Design review of a minibinder against a Comamonadaceae head-tail connector protein

The binder covers a mostly helical surface of the head-tail connector protein from Comamonadaceae, where tyrosine and alanine side chains lie among arginines, a glutamate and a glutamine. All structures and outcomes here are predictions, and none rests on a binding measurement.

Target sequence: MITSLDLARRYCRASTSDDVLLTLLVEAAEGLAEKFLNRKVFADQVALDAALADGTAGDSPMVANAQFRAAVLEMVSDRYDKRGDQPTPAAMTRAERILWTDRVGLGV

Starting binder, 93 residues: MKEAWRQEMKNAIRSLRKLANFPEIEKQYDTFQIDILLELYYEEAESLRDEARKNDDFDSEDIEAADEYVEEMKRIDKEWKRRRERRERRRAQ

Structure prediction before any mutation:
């Protein structure tokens, strides 16, 4: 998990009673963000270096930046507020706009 | 390595300037969310500057740009805090 649970809880104004739900929402949102970016994302350089040594980093790995975490928080808060299965289209569009400049593999 | 860092700097500055348009941003986010987003961008600015200062491959112009970005981030954070305080003062009246 790249985006901290504490950050997600604060952003959603949630209590610790929602921590299991928030963990699931963060993990799902991070998966959606990685799929959109078309690259594996790592919490820090240590994690990326370990994945490179292990041969599991993929073709275009990156270390998470503020834009990645902001996009994840957008999706998590939307689902948390609406208790939905997926982020709304509007929330997805905002998250994708935040991530756009880090996206790879377009047009291949 | 320098090219990726420079692109990351450009992307980060662009994102920060959008966030710093507080009248527009307040239409989309509450004050608590803006606090957290600014915290994320502040940490990124410091990380980018620290990376440039540790690596001999960066020239003085890169280091100066990174230092200027951190100073801009400080100004934006201070302006947000003043804006938030003014709103709290009006609400208390």
């Amino acid at each position: 998990m790249i985006t901290s649970l504490d950050l997600a809880r604060r952003y959603c104004r949630a209590s610790t009673s929602d921590d299991v739900l928030l963990t699931l929402l963060v993990e799902a949102a991070e998966g959606l963000a990685e799929k959109f970016l078309n690259r594996k994302v790592f919490a820090d350089q240590v994690a990326l270096d370990a994945a490179l040594a292990d041969g599991t980093a993929g073709d275009s790995p990156m270390v998470a930046n503020a834009q990645f975490r902001a996009a994840v928080l957008e999706m998590v808060s939307d689902r948390y507020d609406k208790r939905g299965d997926q982020p709304t289209p509007a929330a997805m569009t905002r998250a994708e706009r935040i991530l756009w400049t880090d996206r790879v593999g377009l047009g291949v | 390595m320098k090219e990726a860092w420079r692109q990351e700097m450009k992307n980060a500055i662009r994102s920060l300037r959008k966030l710093a348009n507080f009248p527009e941003i307040e239409k989309q986010y509450d004050t608590f969310q803006i606090d957290i987003l600014l915290e994320l961008y502040y940490e990124e600015a410091e990380s980018l500057r620290d990376e440039a200062r540790k690596n001999d491959d960066f020239d003085s112009e890169d280091i100066e740009a990174a230092d200027e970005y951190v100073e801009e981030m400080k100004r934006i954070d201070k302006e947000w805090k003043r804006r938030r305080e003014r709103r709290e003062r009006r609400r208390a009246q």

At the start, the binder's third helix supplies most of the interface, running from target Arg10, Tyr11 and Arg13 across to Ala66, Gln67, Arg69 and Ala70. In the preceding binder loop, Tyr29 hydrogen-bonds to target Glu74 and Asp30 forms a salt bridge with target Arg13. The first helix reaches target Thr101.

Round 1. Against the target, the I36V variant is predicted to perform better than the starting design. In the third helix, Ile36 rests against target Arg10 and Tyr11. Valine keeps both contacts and adds target Leu7, while binder Phe32 loses touch with Arg10. The smaller branched side chain may settle more easily here. This variant becomes the running best.

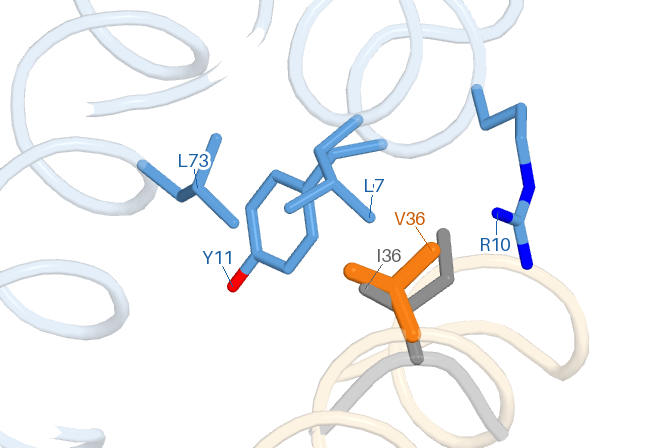
I36V beside target Leu7, Arg10, Tyr11 and Leu73, with the old side chain gray, the new one orange and target residues blue. Here and below, any dashes link polar atoms that lie close in one sampled model; some don't hold up in repeat predictions, and the text doesn't count them.

Round 2. The complex between the target and the Y41T variant is predicted to be less tight than with the running best. Tyr41, in the third helix, lies against target Ala66 and Gln67, whereas threonine only grazes Ala66. It is probably too short to cover this patch, and tyrosine stays.

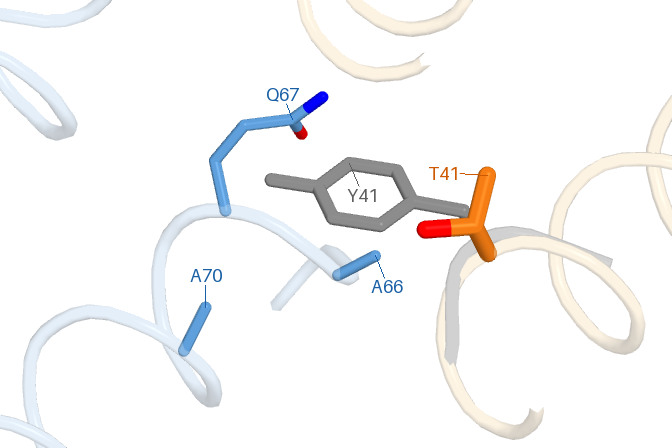
Y41T with target Ala66, Gln67 and Ala70.

Round 3. The binder is altered by Q33N, and its predicted grip is greatly loosened. Both amides sit against target Tyr11 from the third helix, and new contacts even appear elsewhere, including a hydrogen bond from binder Asn11 to target Asp102. The contacts do not explain the loss, though asparagine's shorter reach and lower helix propensity may matter. Gln33 stays.

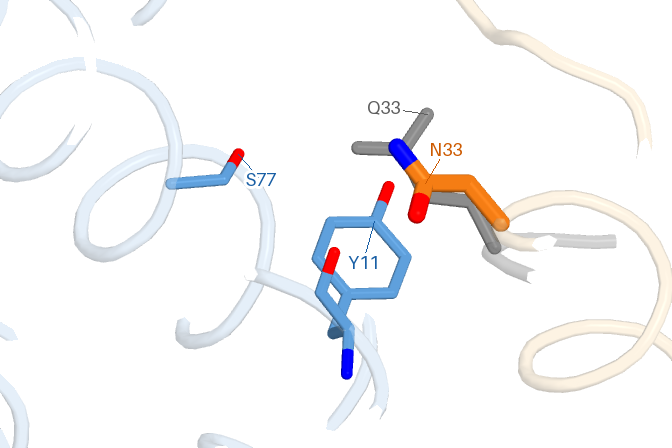
Q33N with target Tyr11 and Ser77.

Round 4. The E39R variant, modelled with the target, appears to be a much weaker binder. Glu39, in the third helix, forms a salt bridge with target Arg10. Arginine pairs with target Asp6 instead, but brings its positive charge close to Arg10. The new pairing apparently cannot replace the old one, and the edit is dropped.

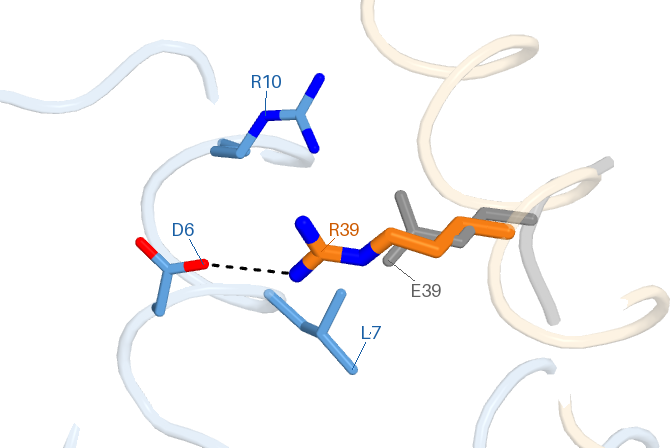
E39R with target Asp6, Leu7 and Arg10.

Round 5. After F32D, the binder is expected to hold the target more tightly than the running best does. Old and new side chains both lean on target Arg13 from early in the third helix. An acid plausibly suits this arginine-bearing edge better than an aromatic ring, although no new salt bridge is modelled. The edit is kept.

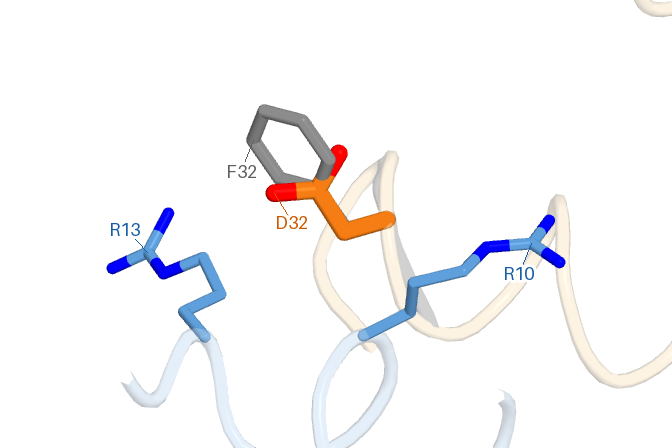
F32D with target Arg10 and Arg13.

Round 6. Against the target, the E8Q/N11S variant is predicted to outperform the running best. In the first helix, binder position 8 only brushes target Asn65 before and after. Asn11 hydrogen-bonds to target Thr101, whereas Ser11 bonds to target Gln67 through both backbone and side chain. Binder Glu44 also gains contact with Asn65. Both edits carry forward, with their separate contributions unknown.

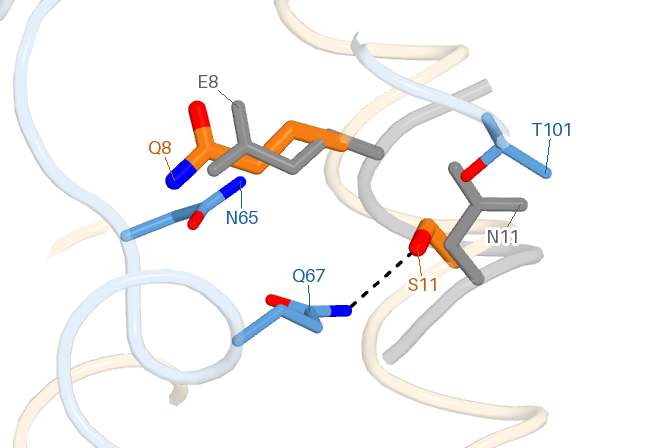
E8Q/N11S with target Asn65, Gln67 and Thr101.

Round 7. The A12L/K18W/E51Q variant forms a tighter predicted complex than the running best. Binder position 12 in the first helix still only skims target Gln67, and neither position 18 in that helix nor position 51 in the third makes a lasting contact. Elsewhere, binder Ser11 trades a hydrogen bond to Gln67 for one to target Thr101, binder Arg14 meets Thr101, and binder Tyr41 gains contact with Gln67. Binder Val36 and Leu40 lose target Leu7. The benefit may be indirect and cannot be assigned to one edit. All three are kept.

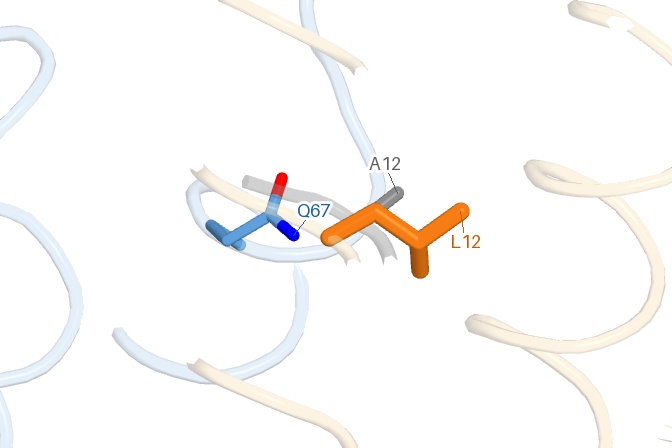
A12L with target Gln67.

Round 8. The binder is altered by S11T/Q33F/L37I, which greatly loosens its modelled grip. Thr11 touches target Gln67 and bonds to Asp102, where serine bonds to Thr101. Phe33 spreads beyond target Tyr11 to Ala70, Leu73, Glu74 and Ile98, but Ile37 gives up leucine's contact with Tyr11 and scarcely reaches Ala70. Hydrogen bonds from binder Tyr29 to target Glu74 and from binder Ser15 to target Gln67 also vanish. These losses may outweigh the ring's added coverage, but no single edit can be blamed. None is kept.

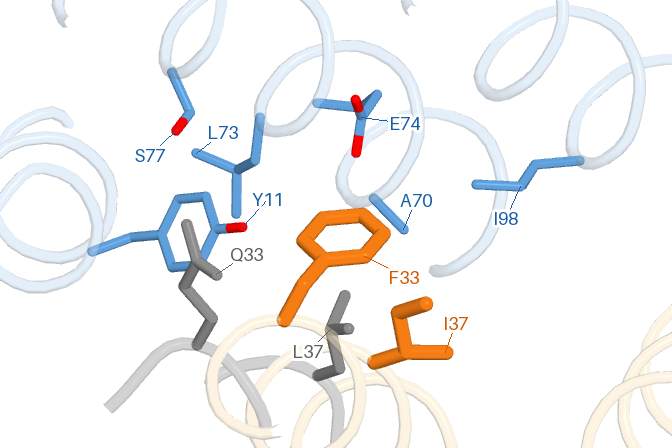
Q33F/L37I with target Tyr11, Ala70, Leu73, Glu74, Ser77 and Ile98.

Round 9. The E39R variant, now modelled on the updated running best, appears to be a weaker binder. Arg39 lies against target Leu7, and Glu39's salt bridge to target Arg10 is gone. Binder Asp35 picks up Arg10, while binder Ser11 and Arg14 let go of target Thr101. Together with round 4, this suggests that Arg10 is best met by an acid at binder position 39. Glutamate stays.

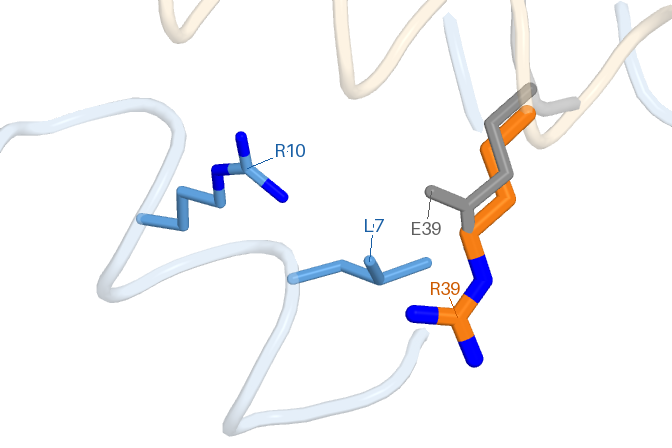
E39R with target Leu7 and Arg10.

Round 10. After S15G, the binder is predicted to hold on more tightly than the running best does. Ser15, in the first helix, hydrogen-bonds to target Gln67, which glycine hardly contacts. Binder Ser11 loses its bond to target Thr101, but binder Gln8 now settles against target Asn65 and hydrogen-bonds to it and to the backbone of target Val63. Although glycine usually destabilizes helices, removing the side chain may let this one seat better. The edit is kept.

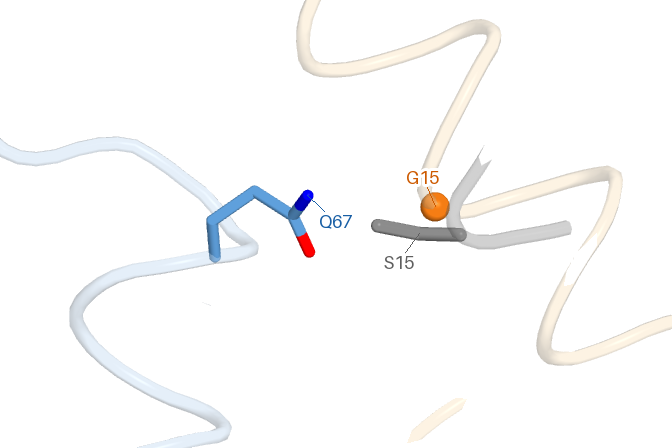
S15G with target Gln67.

Round 11. Against the target, the Q8Y variant is computed to perform far worse than the running best. Glutamine's hydrogen bonds to target Val63 and Asn65 give way to a glancing contact with target Asp102. Binder Trp18 and Gln28 also lose their respective contacts with target Ile98 and Arg94. The bulky ring seems unable to replace the amide against the target loop, so Gln8 stays.

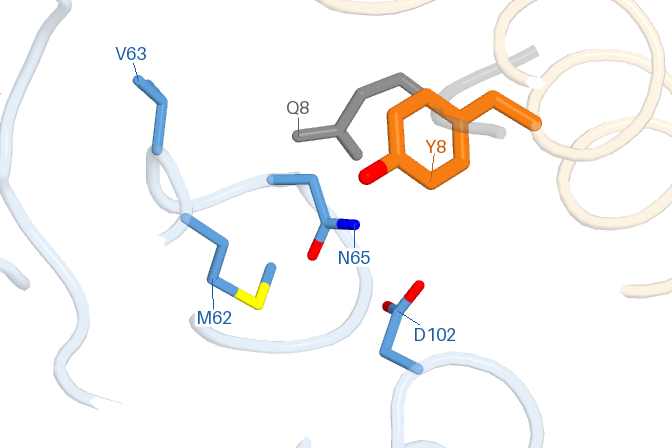
Q8Y with target Met62, Val63, Asn65 and Asp102.

Round 12. The complex with the Y41F variant is predicted to be less tight than with the running best. Phenylalanine still covers target Ala66 and Gln67, but lacks the hydrogen bond that Tyr41 now makes to Gln67. Binder Trp18 also parts from target Ile98. Read with round 2, this suggests that both the ring's reach and its hydroxyl count. The edit is dropped.

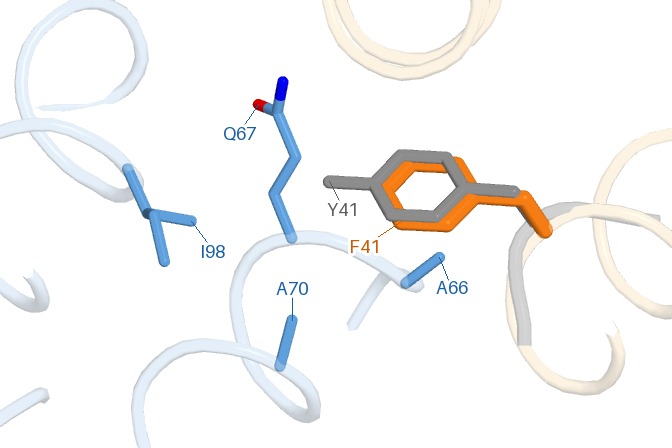
Y41F with target Ala66, Gln67, Ala70 and Ile98.

Round 13. The binder is altered by A4I, and its predicted grip loosens. Neither residue makes a persistent target contact from this early part of the first helix, yet binder Gln8 loses its hold on target Val63 and Asn65. The larger, branched side chain may disturb the helix a turn away. Ala4 stays.

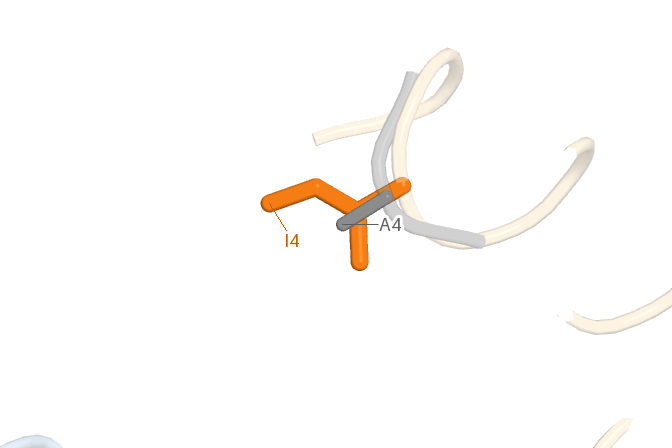
A4I, with no target residue near enough to be drawn.

Round 14. The G15H variant, modelled with the target, appears to be a far weaker binder. Where glycine only skims target Gln67, histidine presses against Gln67 and Ile98 and bonds to the latter's backbone. Binder Gln8 and Ser11 gain other hydrogen bonds but lose those to target Val63 and Asp102, respectively, and binder Arg14 leaves target Thr101. As in round 10, a side chain here seems to hinder the seating of the first helix. Gly15 stays.

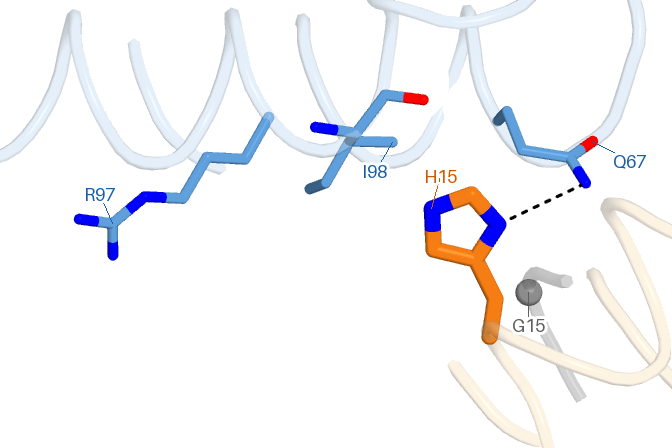
G15H with target Gln67, Arg97 and Ile98.

Round 15. After L40E, the binder is expected to hold on far more loosely than the running best does. Leu40, in the third helix, spans target Leu7, Arg69 and Ala70, while glutamate retains only Leu7. Binder Gln8 also loses target Asn65. Despite the nearby arginine, this site seems to need nonpolar packing, and leucine is retained.

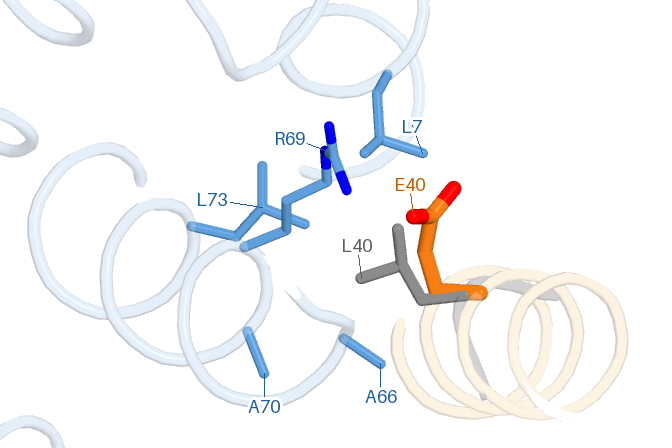
L40E with target Leu7, Ala66, Arg69, Ala70 and Leu73.

Round 16. Against the target, the E44N variant is predicted to perform on par with the running best. Both residues lie against target Asn65 and Ala66 from the third helix, and asparagine adds a hydrogen bond to the Ala66 backbone without evident benefit. The negative charge appears dispensable, but the running best keeps Glu44.

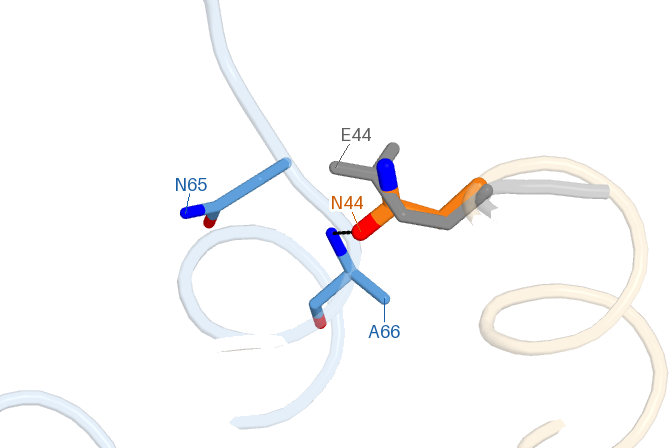
E44N with target Asn65 and Ala66.

The best design overall comes from round 10 and carries E8Q/N11S/A12L/S15G/K18W/F32D/I36V/E51Q. It is predicted to perform far better than the start, and its interface is modelled with confidence.

Final binder sequence: MKEAWRQQMKSLIRGLRWLANFPEIEKQYDTDQIDVLLELYYEEAESLRDQARKNDDFDSEDIEAADEYVEEMKRIDKEWKRRRERRERRRAQ

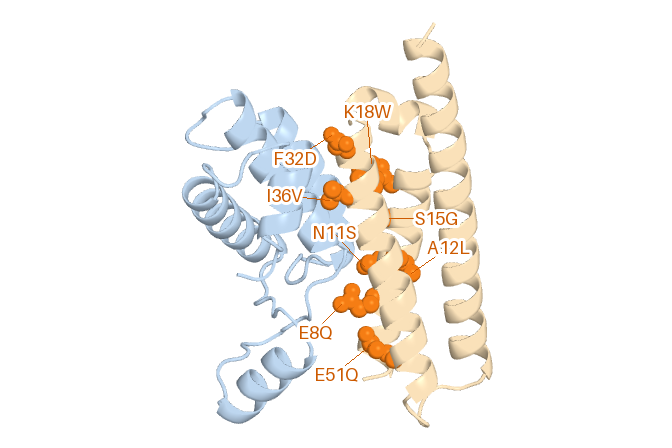
The whole final complex, with the target pale blue, the binder pale orange and side chains that differ from the start as orange spheres.

The predictions favor a nonpolar center on the binder's third helix, with Val36, Leu37 and Leu40 covering target Leu7, Tyr11 and Ala70. Around it, they favor binder Gln33 against Tyr11, binder Tyr41 with its hydroxyl at target Gln67, and acids facing the arginines: Glu39 at target Arg10, and Asp32 alongside Asp30 at target Arg13. Binder Asp30 and Tyr29, which bonds to target Glu74, remain untested by edits.

On the first helix, the predictions favor glutamine at position 8 for the target's Val63 and Asn65 loop, with small residues at positions 4 and 15. Binder Ser11, Arg14 and Trp18 extend the interface over target Gln67, Asp102, Thr101 and Ile98, though their individual worth is unresolved. The predictions argue against reversing the charge at binder position 39, putting an acid at 40, shortening 33 or 41, and adding bulk at 4, 8 or 15. Extra contacts at one position seem to count for little when neighboring interactions are lost.